Target, kinesin light chain from Rotaria sordida (possibly a single domain): MGDYSKALEFYENSLKIREKALSPNHPSLATSYNNIGEVYRNMGDYSKALEFHEKSLKIREKALPPNHPDLAMSYNNIGAVYNNMGDYSKALEFYEKAHKIKEKALPPNHPELAISYGNIGQVYNNMGN

Starting antibody Fv: VH: EVQLVESGGGLVKPGGSLKLSCAASGFTFSDYAMSWVRQTPEKRLEWVAMINDDGDRKYYPDSVKGRFTISRDNAKNTLYLQMSSLRSEDTAMYYCARFKLPSGFDYWGQGTLVTVSS VL: DIQMTQSPASQSASLGESVTITCLASQTIEQYLAWYQQKPGKSPQLLIYAASNLADGVPSRFSGSGSGTKFSFKISSLQAEDFVSYYCQQTYMFPLTFGGGTKLEIK

The two are predicted to dock like this:
């Protein structure tokens, strides 16, 4: 069991420092937003989790070249929030975006592809409930 | 074999317009991000534009933003660069290049020369 | 923007010697660095990607190392065809930027 309040405190302090030191689209800012979004997802605050993960994705889409692995990470994390919320249509949309990036970057038998297929399979299983 | 062939370069006056083309063959064009990279007379390399595989995201440095437009036609395996409001500092050899992480620019065309001069 | 400072701008060497070219990034680019070779009158060709991986068909006398902000490119046992120009480039974030180049000349 983690201490979400302390995790947020330290991640928010890190974000404040980075906001003053770095340009607005710097990938390190996206990392800070991603970390905060994951804490909110673990707390069950899916509205705030989406807010921060979408801020992270916006930066990454502007700053990183096409098919960068961190783009796949952002899509995967947003898919996970929608899956937790029971919005399986949106969860599939984002998990499939992450999967397409991994397919283009990785060989056909790579373990990361297996994880990506597993995420999609989990959503379909949840839909059957 | 991967081939990229640029065309459409030439002499143009400042303020003018020019459209470059790049014909791609030897790979599935629609699977790759594509880019234009230019080399100045001083031999400096400058990234000019990038477009993702389906064409819905386009990227430019500030030096050309608002003046250049990258586009692609995946049915014709062709990459384009529409250049407008050309300046003398746009004089360069323009290369078509394929982009793929982690490699970067793994294949380049032979280039097409653009000269901006009064 | 990430500035790439490549040194030296030119280098003289003899056949069979080794040379090292350095590229400094103004901020971390992790391992997202490529090295290109450009022969006179030709387009650049990828030699090394992700700082240290040889592209397909590149001879083993070429090598790269580094991470973060400091990167090195080495040619061991120089051959006649190696006396051309070399460029580094970061692939970490937009705008993508190149080093100023190094022209390698035979002594």
């Amino acid at each position: 069991m983690g201490d979400y309040s302390k995790a947020l405190e330290f991640y928010e302090n890190s974000l404040k420092i980075r906001e003053k030191a770095l340009s607005p689209n710097h990938p390190s800012l996206a990392t800070s937003y991603n970390n905060i979004g994951e804490v909110y997802r673990n707390m069950g605050d899916y509205s705030k989790a989406l807010e921060f993960h979408e801020k992270s994705l916006k930066i990454r889409e502007k700053a990183l070249p096409p098919n960068h692995p961190d783009l796949a990470m952002s899509y995967n994390n947003i898919g996970a929030v929608y899956n937790n919320m029971g919005d399986y249509s949106k969860a599939l949309e984002f998990y499939e975006k992450a999967h397409k990036i991994k397919e283009k970057a990785l060989p056909p038998n790579h373990p990361e592809l297996a994880i990506s297929y597993g995420n999609i399979g989990q959503v379909y299983n949840n839909m059957g409930n | 074999e991967v081939q990229l062939v640029e065309s459409g370069g030439g002499l143009v006056k400042p303020g003018g317009s020019l459209k470059l083309s790049c014909a791609a063959s030897g790979f599935t064009f629609s699977d790759y991000a594509m880019s234009w990279v230019r080399q100045t007379p001083e031999k400096r390399l400058e990234w000019v534009a990038m477009i993702n595989d389906d064409g819905d995201r386009k990227y430019y440095p500030d030096s050309v933003k608002g003046r250049f437009t990258i586009s692609r036609d995946n049915a014709k395996n062709t990459l384009y660069l529409q250049m407008s409001s050309l300046r003398s500092e746009d004089t360069a050899m323009y290369y078509c290049a394929r982009f793929k992480l982690p490699s970067g620019f793994d294949y380049w065309g032979q280039g097409t020369l653009v000269t901006v001069s009064s | 923007d990430i500035q790439m400072t490549q040194s030296p701008a030119s280098q003289s060497a003899s056949l069979g010697e080794s040379v090292t070219i350095t590229c400094l990034a103004s901020q971390t680019i992790e391992q997202y660095l490529a090295w290109y070779q450009q022969k006179p009158g030709k387009s650049p060709q990828l030699l090394i990607y992700a700082a240290s991986n040889l592209a397909d068909g590149v001879p083993s006398r070429f090598s790269g190392s580094g991470s973060g902000t400091k990167f090195s490119f080495k040619i061991s046992s120089l051959q006649a065809e190696d006396f051309v120009s070399y460029y580094c480039q970061q692939t970490y974030m937009f705008p993508l930027t190149f080093g100023g180049g190094t022209k390698l000349e035979i002594k």

The site centred on a target loop running from Leu64 through Pro65, Pro66 and Asn67 to His68. It was flanked by the helical residues Glu61 to Ala63, Pro69 and Asp70, with His26 and Pro27 on one side and Glu103 to Ala105 on the other. Antibody residues are marked HC (heavy chain) or LC (light chain) and numbered sequentially along each chain, while unmarked residues belong to the target. All structures and binding effects described here were computed, and none was measured experimentally. Each design was compared with its parent, the best design up to that point.

The first design, HC N52T in CDR-H2, was predicted to be neutral. Threonine lay against Pro66 as asparagine had, suggesting that either small polar side chain could fit beside this ring. The parent was retained.

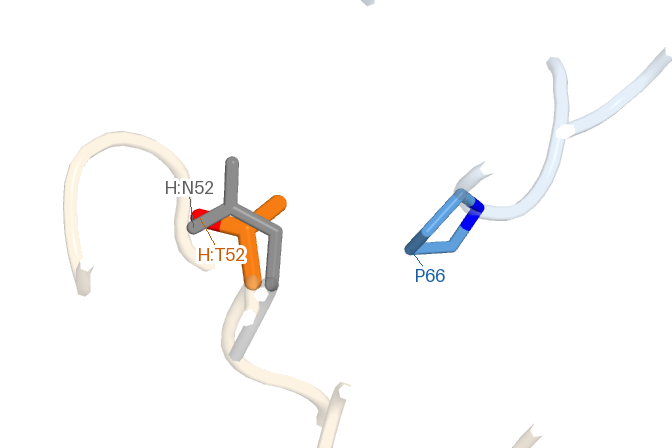
HC N52T beside Pro66, with the old side chain in gray, the new one in orange and target residues in blue. Dashes in these pictures mark polar contacts in a single prediction; the text counts only contacts that most of the models share.

Combining LC F94Y and LC L96A in CDR-L3 gave a design that ranked far lower and could not be placed reliably on the target. In the parent, LC Phe94 rested against Leu64 and Pro65 and formed a backbone-to-backbone hydrogen bond with Ala63, while LC Leu96 grazed Pro65. A hydroxyl in this nonpolar setting or the loss of the leucine's bulk may have been responsible.

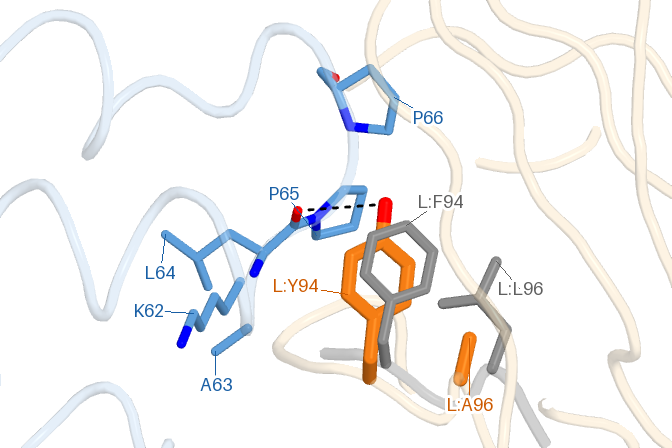
LC F94Y and LC L96A with the target segment from Lys62 to Pro66.

HC D53E with HC Y59F left the ranking essentially unchanged, and neither was kept. The longer HC Glu53 preserved the salt bridge to Lys104 and added a hydrogen bond to Asn67. HC Phe59 covered Pro66 as the tyrosine had, so the hydroxyl appeared dispensable.

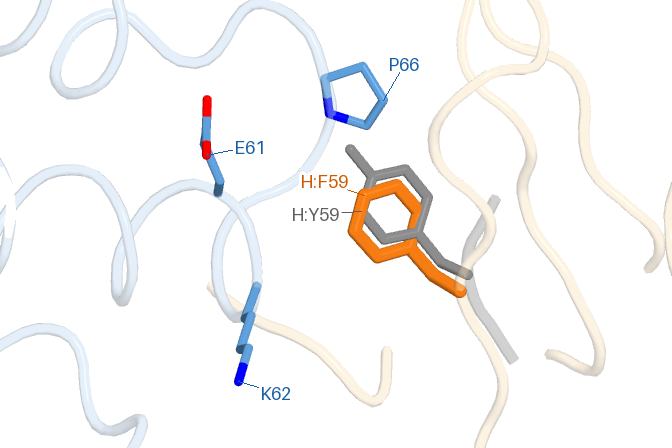
HC Y59F with Glu61, Lys62 and Pro66.

Pairing HC D53E with LC Q27E was expected to enhance affinity, and this design became the parent. HC Glu53 again reached both Lys104 and Asn67. In CDR-L1, LC Glu27 kept the glutamine's hydrogen bond to His26 and also lay more closely against that residue, a plausible arrangement given that a carboxylate readily accepts a hydrogen bond from imidazole. The preceding design hinted that LC Q27E mattered, but neither change was tested alone.

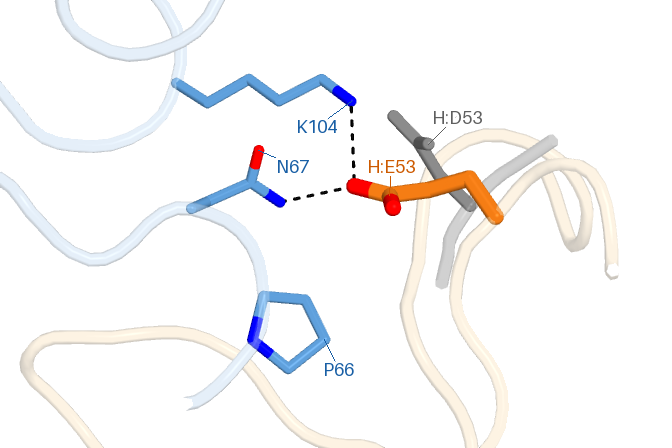
HC D53E with Pro66, Asn67 and Lys104.

With HC A33W and LC M93I, the design fell far behind in the prediction, and no dependable binding geometry emerged. HC Ala33 in CDR-H1 had sat directly against Pro66, where there was probably little room for an indole. LC Met93 had contacted Pro27, and branched isoleucine may have fitted less well than flexible methionine. Either could have caused the loss.

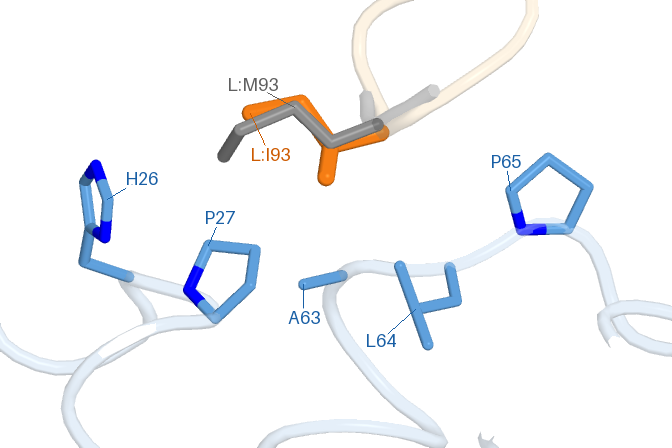
LC M93I with His26, Pro27 and Ala63 to Pro65.

The single change HC P102L in CDR-H3 was predicted to be deleterious. Both proline and leucine only brushed Ala105, and HC Leu101 actually gained contact with Pro69, so the contacts did not explain the result. Proline may have helped to hold the antibody loop in shape.

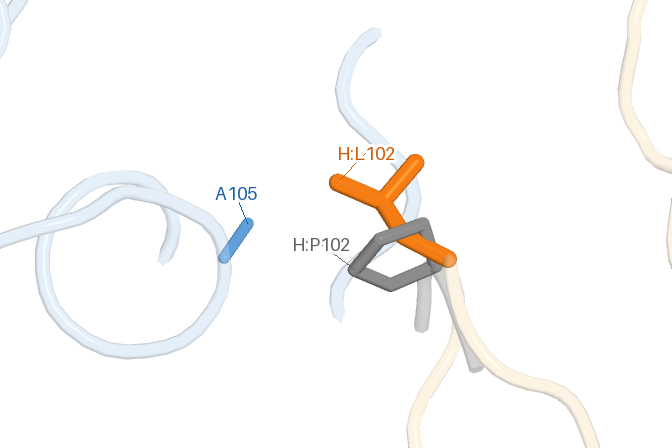
HC P102L near Ala105.

The modelled interface deteriorated sharply when HC E53Y was combined with HC Y59V. HC Tyr53 lay along Lys104 but lost both the salt bridge and the hydrogen bond to Asn67, and HC Val59 no longer reached Pro66. HC Arg57 exchanged its salt bridge with Glu61 for hydrogen bonds to the backbone of Glu61 and Leu64. A new salt bridge from HC Asp31 to Lys104 evidently did not compensate.

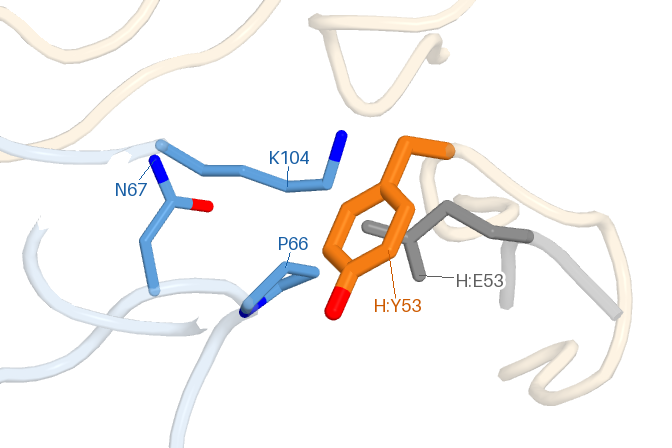
HC E53Y with Pro66, Asn67 and Lys104.

HC Y59L on its own ranked far below the parent. Leucine left Pro66 and made only marginal contact with Glu61 and Lys62. HC Arg57 again shifted from its salt bridge to the target backbone, and HC Phe99 gained contact with Pro66. Since phenylalanine had been tolerated at HC position 59, the likely requirement was a flat aromatic face against the proline ring, which hydrophobicity alone could not supply.

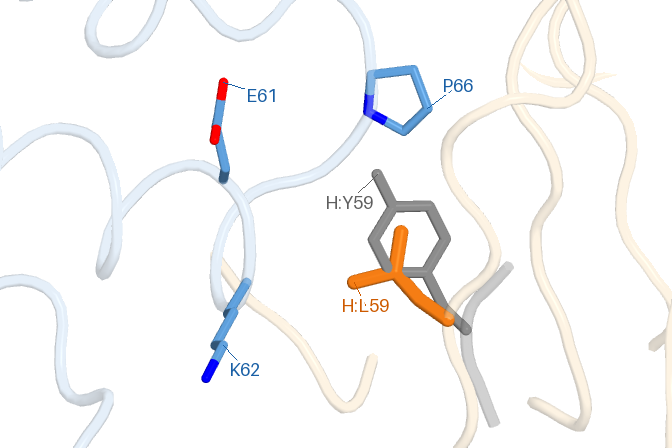
HC Y59L with Glu61, Lys62 and Pro66.

HC R57N together with the reversion LC E27Q was expected to reduce affinity. The short, neutral asparagine lost both the arginine's packing and its salt bridge with Glu61. LC Gln27 still hydrogen-bonded to His26 but gave up the closer contact. Both changes removed interactions, and their shares could not be separated.

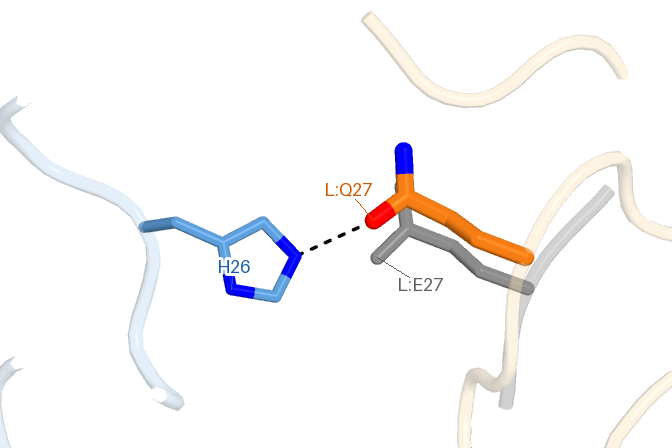
LC E27Q beside His26.

A design carrying HC E53Q and HC Y59Q also came out behind in the prediction. HC Gln53 held the hydrogen bond to Asn67 but, being uncharged, could not form a salt bridge with Lys104. HC Gln59 left Pro66 and only skimmed Glu61 and Lys62. Added contacts from HC Phe99 to Pro66 and from LC Phe94 to Ala63 were apparently insufficient to offset these losses.

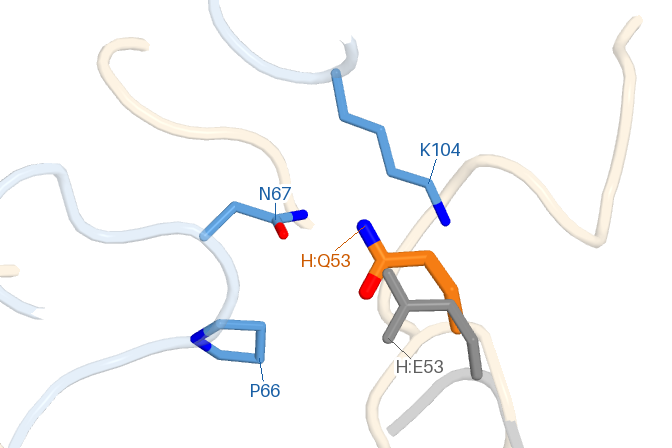
HC E53Q with Pro66, Asn67 and Lys104.

HC L101M in CDR-H3 was predicted to be beneficial and was carried forward. Leucine had contacted His68, whereas methionine lay across both Asn67 and His68, and LC Phe94 additionally settled against Ala63. The longer, unbranched side chain probably followed the surface of the target loop more closely.

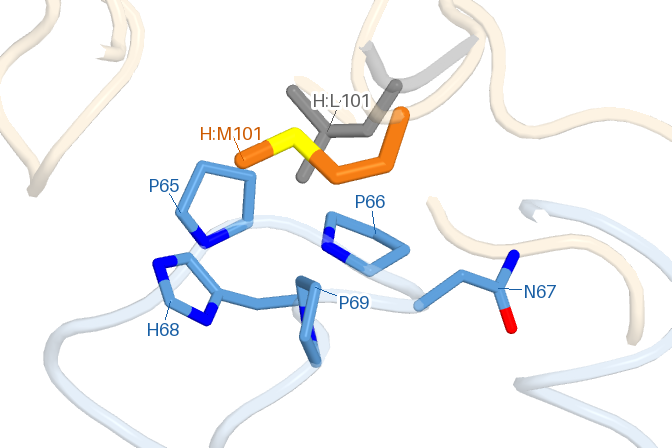
HC L101M with the target segment from Pro65 to Pro69.

Introducing HC N52D and HC Y59F made no appreciable difference to the ranking, so the parent stood. Both new residues remained against Pro66. HC Arg57 traded its salt bridge for a hydrogen bond to the Glu61 backbone without evident cost, which suggested that loss of this bridge was not the main reason for the result with HC Y59L.

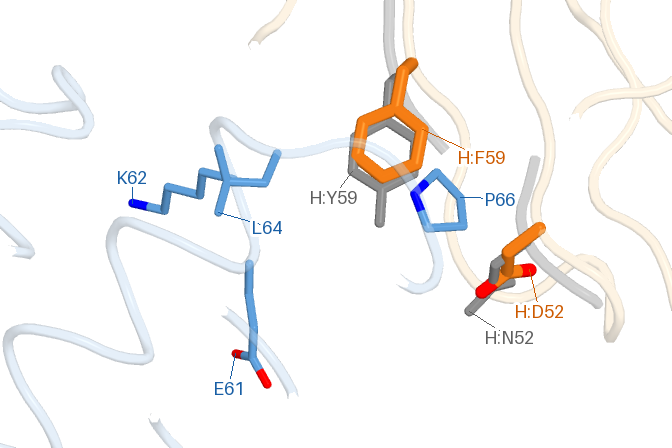
HC Y59F and HC N52D with Glu61, Lys62, Leu64 and Pro66.

The modelled interface improved with HC D31Y and LC Y92N, and both passed into the new parent. HC Asp31 had scarcely reached Lys104, whereas tyrosine lay against it, as aromatic rings often do along lysine side chains. LC Asn92 gave up the tyrosine's contact with Pro27 and instead hydrogen-bonded to His68 through both backbone and side chain. Either side of the interface could have contributed the gain.

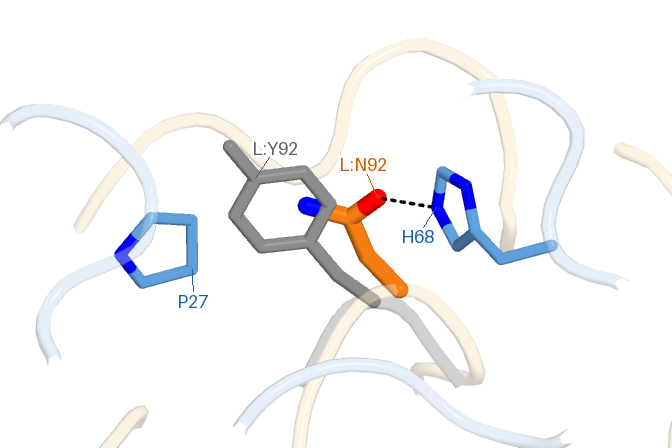
LC Y92N with Pro27 and His68.

Reverting HC Y31D while introducing LC N92L was expected to reduce affinity greatly. The aromatic contact with Lys104 disappeared, and LC Leu92 turned to Pro27, abandoning the hydrogen bonds to His68. Nearby, LC Glu27 switched its hydrogen bond from His26 to the Ser23 backbone, and LC Tyr32 lost Pro69. Extra packing by HC Glu53 and HC Met101, and relief of the like-charge approach of LC Glu30 to Asp70, did not appear to make up for this.

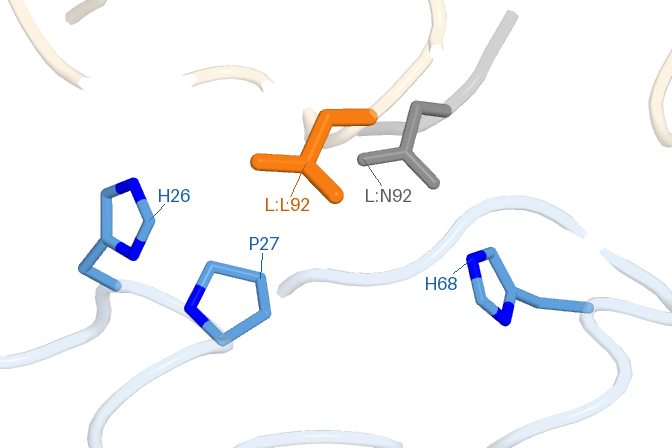
LC N92L with His26, Pro27 and His68.

HC P102I combined with LC Y32L ranked much lower than the parent. Isoleucine, like proline, hardly touched Ala105, although HC Met101 gained contact with Pro65. In CDR-L1, LC Tyr32 had spanned His68 and Pro69, but leucine reached only His68. The smaller contact surface and the removal of a loop proline were both plausible causes.

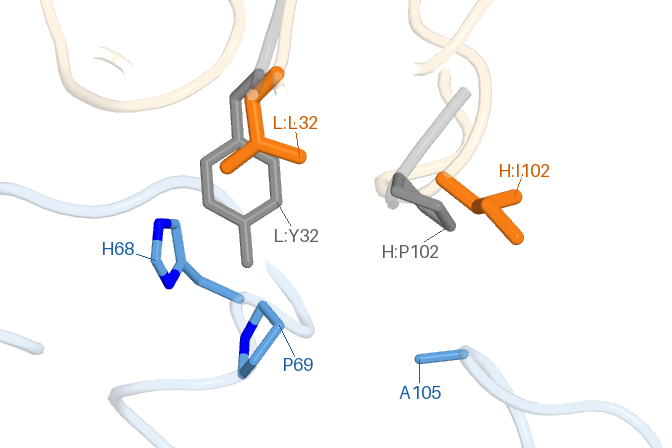
LC Y32L and HC P102I with His68, Pro69 and Ala105.

The pair HC R57S and LC Y32N was predicted to be deleterious. Serine was too short to maintain the arginine's contact with Glu61. LC Asn32 lost Pro69 and kept only a glancing contact with His68, and LC Asn92 lost its side-chain hydrogen bond to that histidine. The tyrosine may therefore have supported this polar contact as well as making its own.

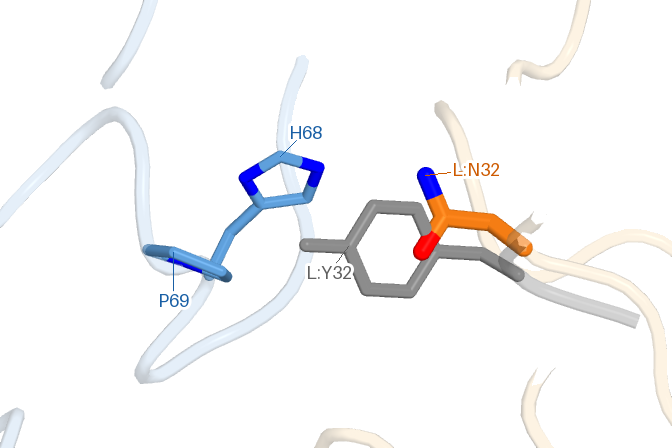
LC Y32N with His68 and Pro69.

The best design overall carried HC D31Y, HC D53E, HC L101M, LC Q27E and LC Y92N. It ranked far higher than the starting antibody, and its interface was predicted with confidence.

Final sequence: VH: EVQLVESGGGLVKPGGSLKLSCAASGFTFSYYAMSWVRQTPEKRLEWVAMINEDGDRKYYPDSVKGRFTISRDNAKNTLYLQMSSLRSEDTAMYYCARFKMPSGFDYWGQGTLVTVSS VL: DIQMTQSPASQSASLGESVTITCLASETIEQYLAWYQQKPGKSPQLLIYAASNLADGVPSRFSGSGSGTKFSFKISSLQAEDFVSYYCQQTNMFPLTFGGGTKLEIK

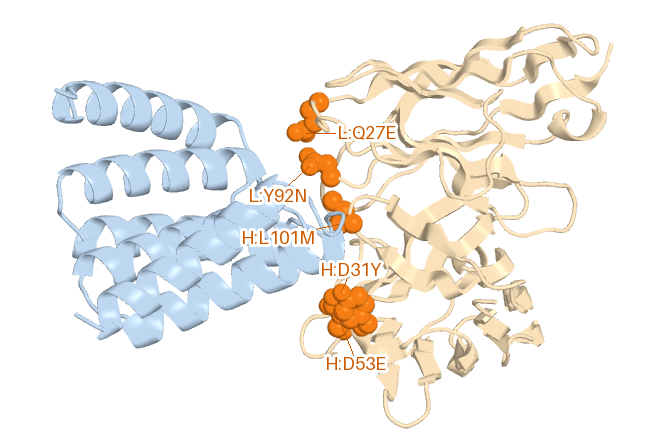
The final complex, with the target in pale blue, the antibody in pale orange and side chains that differ from the start as orange spheres.

Taken together, the predictions favored a close enclosure of the target's proline-rich loop. Pro66 was best served by an aromatic ring at HC 59, alongside HC Ala33, HC Met50 and a small polar residue at HC 52. HC Phe99 and LC Phe94 covered Pro65, the latter also pairing with the Ala63 backbone. Around Asn67, His68 and Pro69, the preferred residues were flexible methionine at HC 101, tyrosine at LC 32 and hydrogen-bonding asparagine at LC 92. At the edges, the favored design placed HC Glu53 and HC Tyr31 at Lys104, LC Glu27 at His26, LC Met93 at Pro27 and the long HC Arg57 against Glu61.

The clearest changes to avoid, each tested alone, were leucine in place of HC Tyr59 or HC Pro102. Evidence from paired changes also argued, less directly, against removing the charge at HC 53, shortening HC Arg57, replacing the ring of LC Tyr32, adding bulk at HC 33, placing leucine at LC 92, or disturbing LC Met93, LC Phe94 and LC Leu96.